Student: The target is a CHC2-type zinc finger domain-containing protein from a Gammaproteobacteria bacterium: MSLAPIPQEFINELLARVDIVQLIDARVPLRKKGKNYIACCPFHAEKTPSFTVTPEKQFYYCFGCSVGGNALSFLMEYEKLSFVEAVYTSSATSKTSRI

The starting nanobody is: QVQLVESGGGLVQPGRSLRLSCAASGYSFLNNSLAWYRQAPGKQRELVASIDPFDRTTYADSVKGRFTISRDNGKNTVYLQMNSLKPEDTAVYYCNVRTVDYWGQGTQVTVSS

Co-folded model of the target and the binder:
Amino acid sequence: MSLAPIPQEFINELLARVDIVQLIDARVPLRKKGKNYIACCPFHAEKTPSFTVTPEKQFYYCFGCSVGGNALSFLMEYEKLSFVEAVYTSSATSKTSRI
Amino acid sequence: QVQLVESGGGLVQPGRSLRLSCAASGYSFLNNSLAWYRQAPGKQRELVASIDPFDRTTYADSVKGRFTISRDNGKNTVYLQMNSLKPEDTAVYYCNVRTVDYWGQGTQVTVSS
Repeated sequence: MSLAPIPQEFINELLARVDIVQLIDARVPLRKKGKNYIACCPFHAEKTPSFTVTPEKQFYYCFGCSVGGNALSFLMEYEKLSFVEAVYTSSATSKTSRI
Repeated sequence: QVQLVESGGGLVQPGRSLRLSCAASGYSFLNNSLAWYRQAPGKQRELVASIDPFDRTTYADSVKGRFTISRDNGKNTVYLQMNSLKPEDTAVYYCNVRTVDYWGQGTQVTVSS
């Protein structure tokens, strides 16, 4: 690894302060439905929205294809980022960070 | 760099129990869909158990009632409690983060007299 390992405490704090709804909505337009947000899943083809984003618990889950995760896993899969790249991208979302 | 490290395997007699652990470094299991797979020699890797962000679990028919998947988000760890082990459970067991398709290196479980 050419970079120092990212401390787990930093990762935990990052996930605690990133708003997954805002982060996902910037990439996949969400519509509010009750307490949650929905869209057609960006990871598999469907016409009926089954991709759910839960602001209370801060995760996404697709009832159509059973994938679910946190803000970092969304960025890694949607933007095809490495873990380190996803950390930097999400840090910029929550607060400007120059590295 | 992301690393998944399985542990807790070993040689045990039939009917005994083992608890497998998989810890992540440089990644967070929080709210991810997680799974345990196993692969016996000469066989394809098969799903053993899974857990989703709602804490819903699934199990292979061959292990239902004997194995339990769980996780501890505070320790960034997923577990597989394996009870009433049988020789047919002999395999290398792998943990997996389903969302991003990350895999550990595996831990050997051998059930033999």

Tutor: All the structures and binding effects here come from computation rather than measurement.

Student: Numbering each chain sequentially, the first design puts valine in place of the binder's Pro53. This CDR2 proline rests against the target's Phe59, Tyr61 and Gly68. What happens?

Tutor: Predicted affinity is lower, and the binder has no reliable placement. Proline restricts the backbone, so it may hold the loop in a shape that suits this aromatic patch.

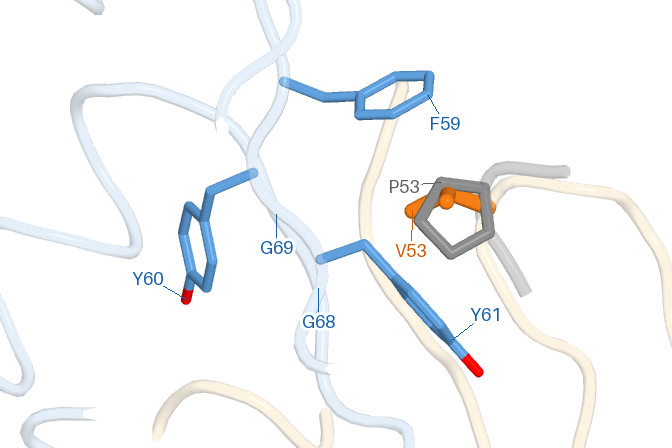
Valine in place of Pro53, near the target's Phe59, Tyr61 and Gly68, with the old side chain gray, the new one orange and target residues blue. In every panel, a dashed line is a polar contact in that particular model; the description keeps to bonds found in a majority of the models.

Student: What about histidine in place of Ser33 in CDR1? The serine hydrogen-bonds to the backbone of the target's Gly68 through its side chain and its own backbone.

Tutor: Predicted affinity is about the same, so the starting design stays. Histidine bonds to the backbone of the target's Ser66 instead, and the binder's Val100 gains contact with the target's Glu77. These gains may offset the loss at Gly68.

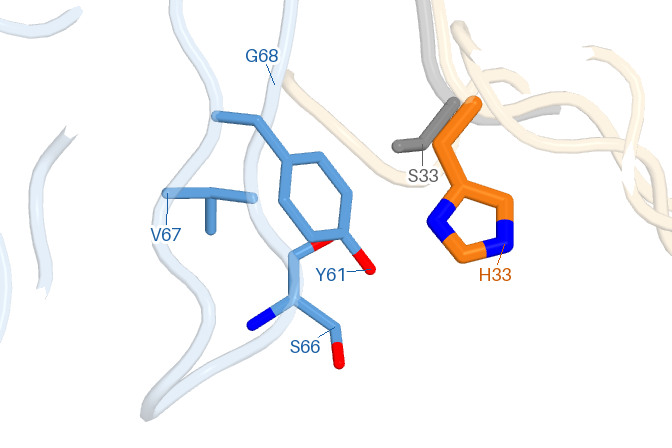
Histidine in place of Ser33, beside the target's Ser66, Val67 and Gly68.

Student: And arginine in place of Ser28, a CDR1 residue whose backbone hydrogen-bonds to the target's Asn70?

Tutor: The modelled interaction gets weaker, and the arrangement of the complex becomes uncertain. Perhaps a long, charged side chain is hard to accommodate where the backbone comes so close to the target.

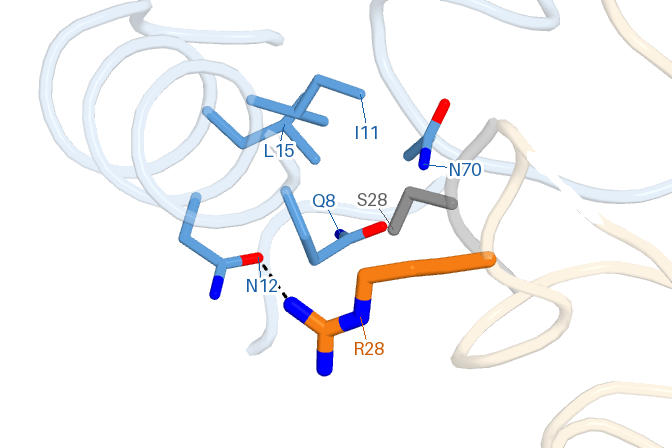
Arginine in place of Ser28, near the target's Ile11, Leu15 and Asn70.

Student: Gly26 in CDR1 only grazes the target's Gln8, Ile11 and Phe83. What does alanine in its place do?

Tutor: It raises predicted affinity, making this the best design so far. Alanine packs against Phe83, although the binder's framework residue Asn76 loses its hydrogen bond to Gln8. The added methyl probably fills a little hydrophobic space, and may also steady the loop.

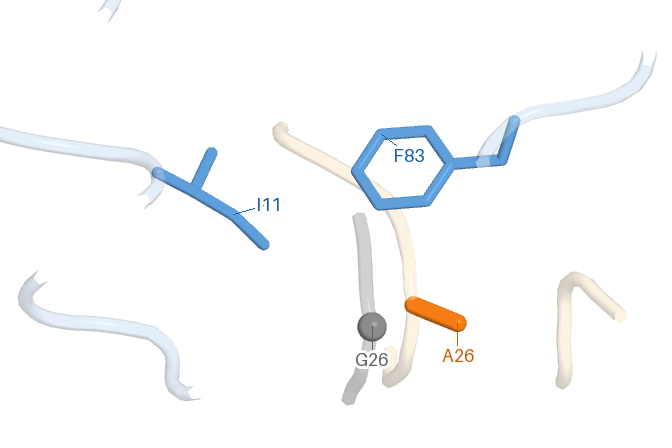
Alanine in place of Gly26, with the target's Ile11 and Phe83.

Student: Keeping Ala26, what about valine in place of neighbouring Tyr27? The tyrosine hydrogen-bonds to the target's Ser73 and lies against Met76 and Phe83.

Tutor: Predicted affinity is much lower, with no dependable binding position. Valine has neither the ring nor the hydroxyl, so it presumably cannot span these helical residues as tyrosine does.

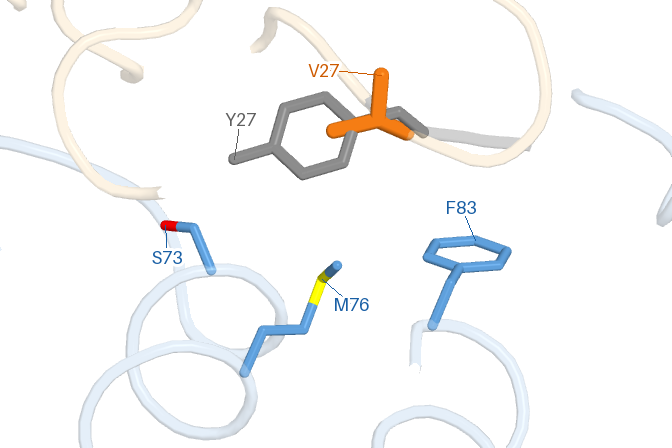
Valine in place of Tyr27, near the target's Ser73, Met76 and Phe83.

Student: Suppose tyrosine goes in place of Phe54 in CDR2, which sits against the target's Phe59, Tyr61 and Phe63.

Tutor: The modelled interaction gets stronger, and Tyr54 joins Ala26 in the best design so far. The ring keeps the same aromatic partners. No new hydrogen bond appears, so the contacts leave the benefit of the hydroxyl unexplained.

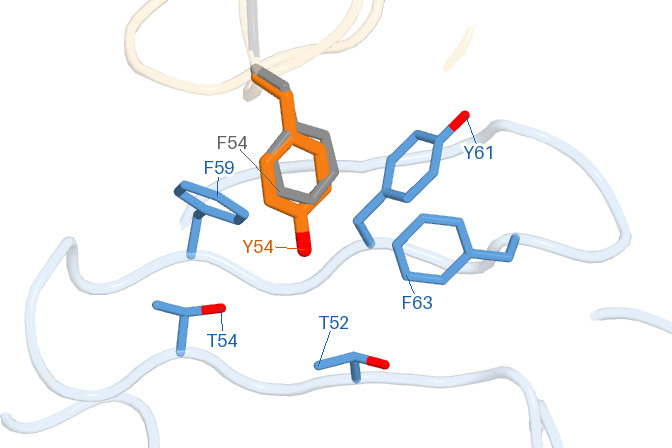
Tyrosine in place of Phe54, among the target's Phe59, Tyr61 and Phe63.

Student: In CDR3, Thr99 touches the target's Gly68 and hydrogen-bonds to its backbone. How does glycine in its place fare?

Tutor: Predicted affinity is essentially unchanged, and threonine stays. Glycine only brushes the target's Val67 and Glu77, and the binder's Val2 and Tyr27 lose contact with Phe83. Meanwhile, the binder's Ser28 gains a hydrogen bond to Asn70, its Leu30 meets Leu15, and its Asn76 meets Gln8. The losses and gains seem to balance.

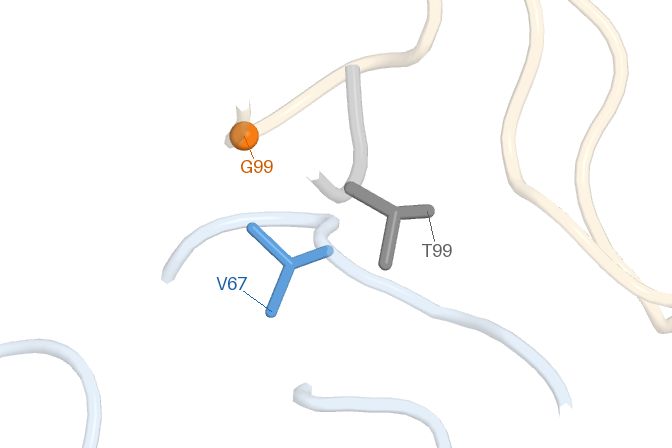
Glycine in place of Thr99, near the target's Val67, with the old binder laid onto the new pose.

Student: What about valine in place of Pro53 again, now with Ala26 and Tyr54 present? The proline still contacts the target's Phe59, Tyr61 and Gly68.

Tutor: The modelled interaction gets much weaker, and again no trustworthy pose emerges. The improvements elsewhere apparently cannot make up for the proline.

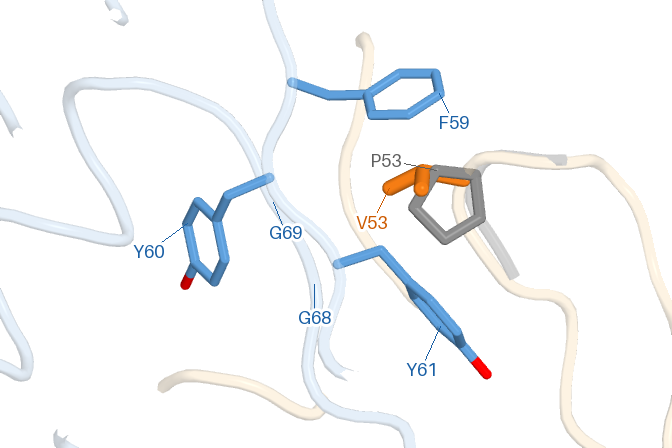
Valine in place of Pro53, beside the target's Phe59, Tyr61 and Gly68.

Student: And leucine in place of Tyr54, whose ring meets the target's Phe59, Tyr61 and Phe63?

Tutor: Predicted affinity is lower. Leucine reaches the same residues, and the binder's Asp52 gains a hydrogen bond to Tyr61, but its Ala26 leaves Phe83. A flat ring probably fits this aromatic surface better than a branched chain.

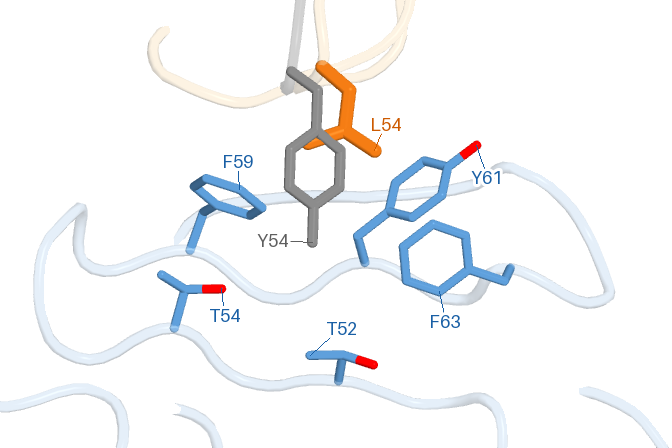
Leucine in place of Tyr54, facing the target's Phe59, Tyr61 and Phe63.

Student: How about leucine in place of Pro53, against the target's Phe59, Tyr61 and Gly68?

Tutor: That gives a much weaker modelled interaction. Leucine keeps those contacts, and the binder's Asn31, Asn32 and Asp52 gain some. However, its Ala26 loses the target's Phe83, and its Tyr27 and Ser28 lose hydrogen bonds to Ser73 and Asn70. Replacing the proline seems to disturb how CDR1 sits.

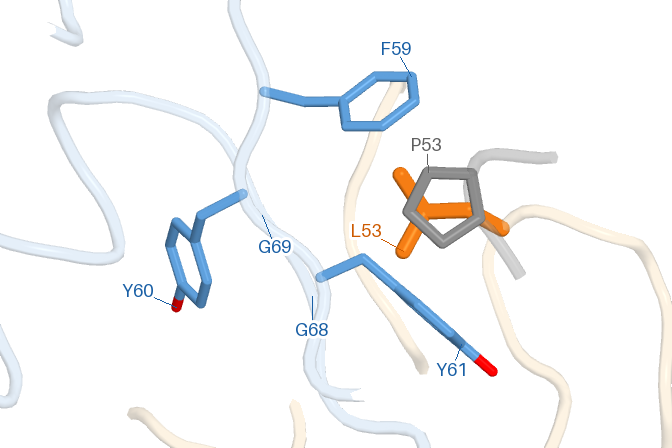
Leucine in place of Pro53, near the target's Phe59, Tyr61 and Gly68.

Student: What if asparagine goes in place of Tyr54, in the cluster formed by the target's Phe59, Tyr61 and Phe63?

Tutor: Predicted affinity is far lower. Asparagine touches only Phe59. The binder's Ala26 also comes off Phe83, while its Tyr27 and Asn32 stop bonding to the target's Ser73. A short polar side chain likely leaves too much of the cluster uncovered.

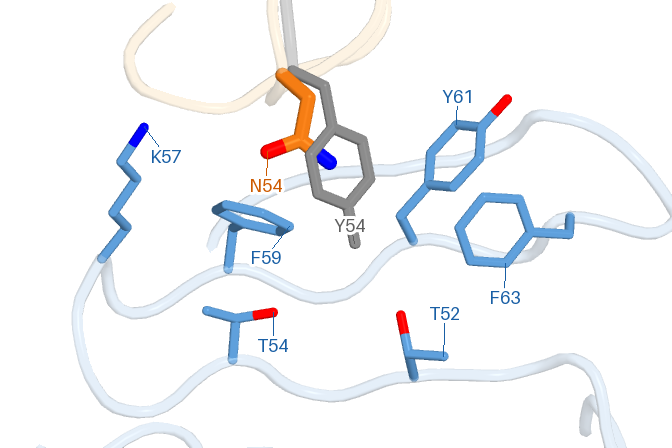
Asparagine in place of Tyr54, with the target's Phe59, Tyr61 and Phe63.

Student: And histidine in place of Tyr54, facing those same target residues?

Tutor: The modelled interaction gets weaker. Histidine contacts Phe59, Tyr61 and Phe63, but the binder's Arg56 loses its hydrogen bond to Tyr61. Taken together, the variants here suggest a preference for a six-membered aromatic ring over anything smaller or nonaromatic.

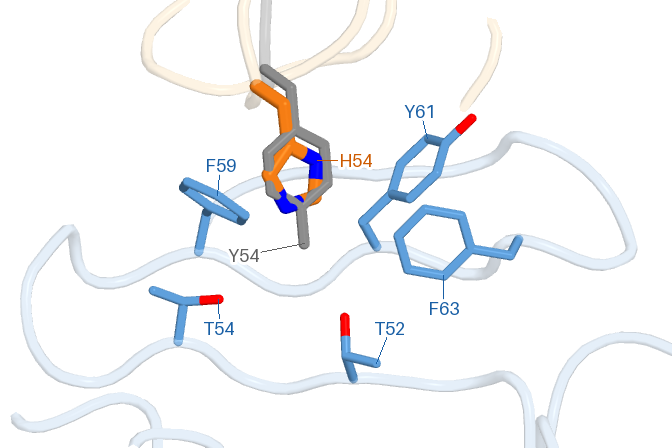
Histidine in place of Tyr54, next to the target's Phe59, Tyr61 and Phe63.

Student: Methionine is flexible. What does it do in place of Pro53, which lies on the target's Phe59, Tyr61 and Gly68?

Tutor: Predicted affinity is much lower. Methionine retains those contacts, and the binder's Asn31 gains a backbone bond with the target's Asn70. As with leucine, though, Tyr27 and Ser28 lose their bonds to Ser73 and Asn70. Proline's compact, rigid shape probably matters more than hydrophobic contact alone.

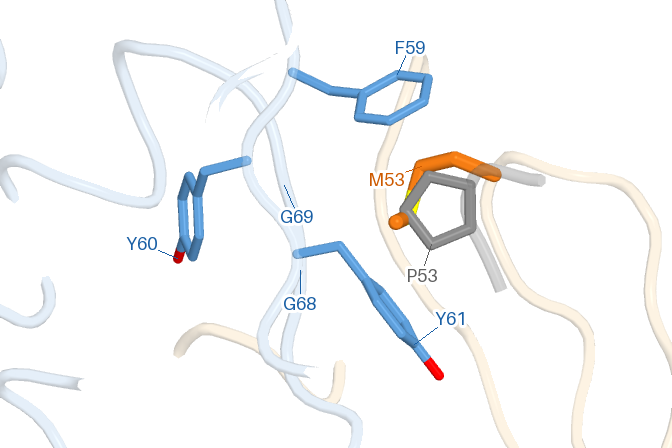
Methionine in place of Pro53, by the target's Phe59, Tyr61 and Gly68.

Student: Arg56 in CDR2 hydrogen-bonds to the target's Tyr61. What follows from tryptophan in its place?

Tutor: The modelled interaction becomes far weaker, and the binder's position is uncertain. A bulky, rigid ring may be unable to reproduce arginine's flexible polar reach, even beside an aromatic patch.

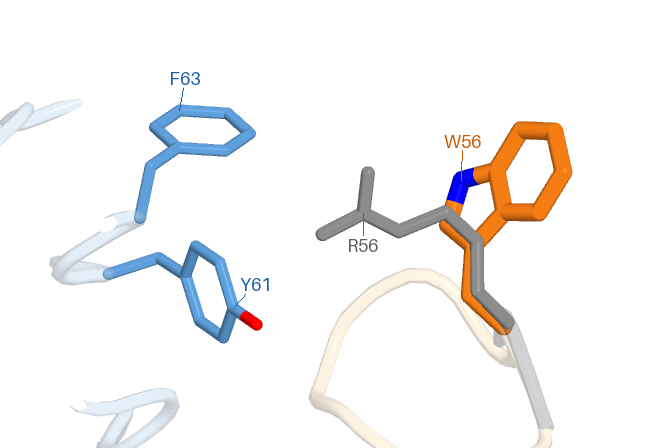
Tryptophan in place of Arg56, near the target's Tyr61 and Phe63, with the variant laid onto the earlier design's pose.

Student: What about asparagine in place of Ser33? In the best design so far, this serine touches the target's Val67 and hydrogen-bonds to the backbone at Ser66 and Gly68.

Tutor: Predicted affinity is far lower. Asparagine keeps only the Ser66 bond. The binder's Ala26 loses Phe83, and its Ser28 and Asn31 lose backbone bonds to Asn70 and Gly69. Histidine was tolerated in the starting design despite also giving up Gly68, so the wider disruption of CDR1 is a likelier cause than size alone.

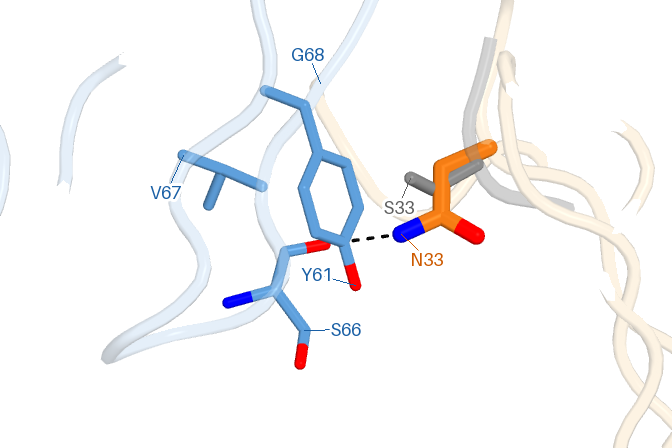
Asparagine in place of Ser33, alongside the target's Ser66, Val67 and Gly68.

Student: And tryptophan in place of Tyr27, which bonds to the target's Ser73 and packs against Met76 and Phe83?

Tutor: The modelled interaction gets much weaker. Tryptophan touches the same residues but forms no hydrogen bond to Ser73. The binder's Asn32 and Val100 gain contacts, while its Thr99 loses packing on the target's Gly68. Considering valine too, the site seems to favor tyrosine's particular shape and hydroxyl.

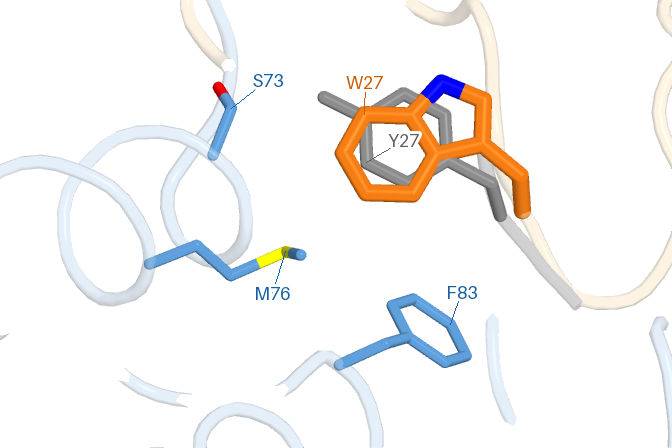
Tryptophan in place of Tyr27, against the target's Ser73, Met76 and Phe83.

Student: Val100 in CDR3 leans on the target's Met76. How does threonine in its place compare?

Tutor: Predicted affinity is higher, so Thr100 is carried forward with Ala26 and Tyr54. Threonine packs against the target's Glu77 instead. The binder's Leu30 and Asn76 gain contact with Leu15 and Gln8, while its Val2 and Tyr27 leave Phe83. A polar group may suit the neighbouring glutamate, though no hydrogen bond to it appears. Similar shifts accompanied glycine at position 99 without benefit, so they are unlikely to be the whole explanation.

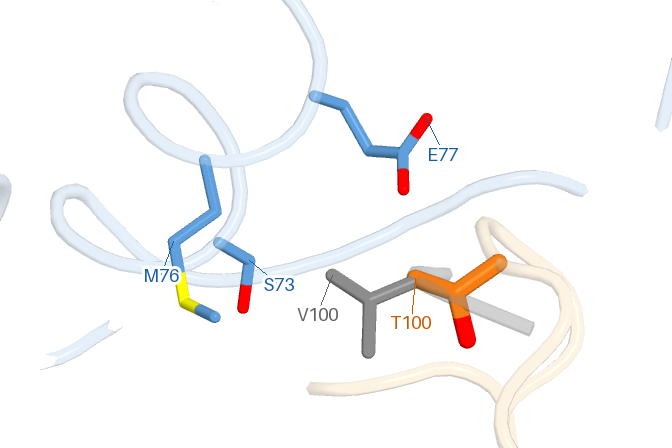
Threonine in place of Val100, near the target's Ser73, Met76 and Glu77.

Student: Leu30 in CDR1 now contacts the target's Leu15, and its backbone bonds to Asn70. What about lysine in its place?

Tutor: Predicted affinity is much lower, and the complex has no well-supported arrangement. Putting a charge against hydrophobic Leu15 is a plausible cause.

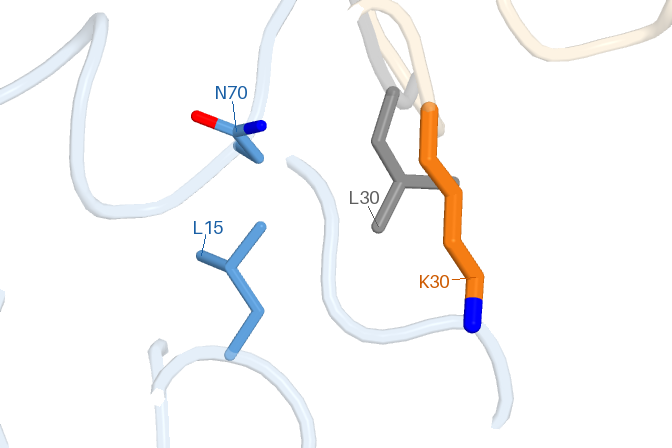
Lysine in place of Leu30, with the target's Leu15 and Asn70.

Student: And glutamine in place of Asn32, a CDR1 residue that hydrogen-bonds to the target's Ser73?

Tutor: The modelled interaction gets weaker, so asparagine stays. Glutamine still bonds to Ser73, but the binder's Tyr27 no longer does. The longer side chain may upset the geometry that lets them share this partner.

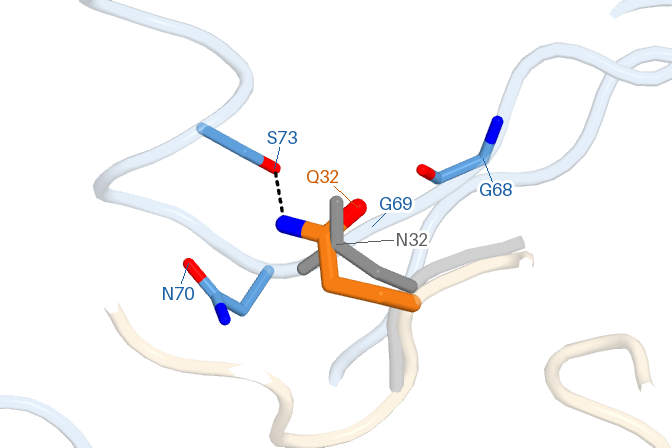
Glutamine in place of Asn32, near the target's Gly69, Asn70 and Ser73.

Student: Which design is best overall?

Tutor: The one with Ala26, Tyr54 and Thr100. Its predicted affinity is much higher than the starting design's, and its interface is modelled with confidence. Its sequence is: QVQLVESGGGLVQPGRSLRLSCAASAYSFLNNSLAWYRQAPGKQRELVASIDPYDRTTYADSVKGRFTISRDNGKNTVYLQMNSLKPEDTAVYYCNVRTTDYWGQGTQVTVSS

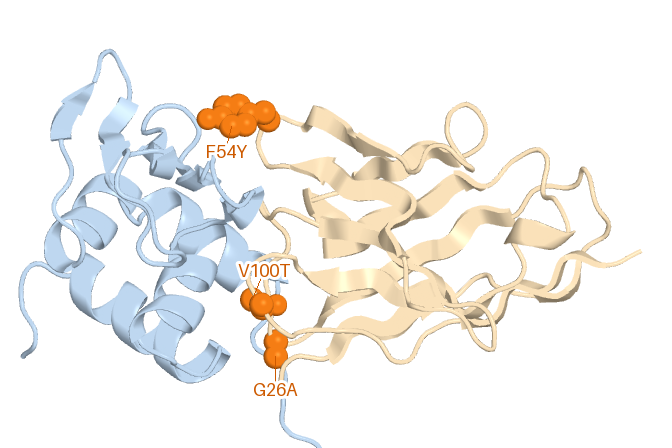
The whole final complex, with the target pale blue, the binder pale orange and the side chains that differ from the start as orange spheres.

Student: What does this target want from a binder?

Tutor: At the target's aromatic patch of Phe59, Tyr61 and Phe63, the predictions favor rigid Pro53 and a six-membered ring at position 54, preferably tyrosine, with Arg56 bonding to Tyr61.

From the target's Ser66 to Asn70, they favor close hydrogen bonding by the binder's Ser28, Leu30, Asn31 and Ser33, much of it through backbone atoms. On the target's helices, they favor Tyr27 and Asn32 sharing Ser73, a small methyl from Ala26 against Phe83, hydrophobic Leu30 against Leu15, and small, polar Thr100 beside Glu77. Position 99 appears more forgiving.

The predictions argue against replacing Pro53 or Tyr27, shrinking the ring at 54, and lengthening Asn32. They also disfavor long positive side chains at 28 and 30, asparagine at 33 and tryptophan at 56. Keeping a residue's own contacts is often not enough, because a change can cost hydrogen bonds elsewhere in the interface.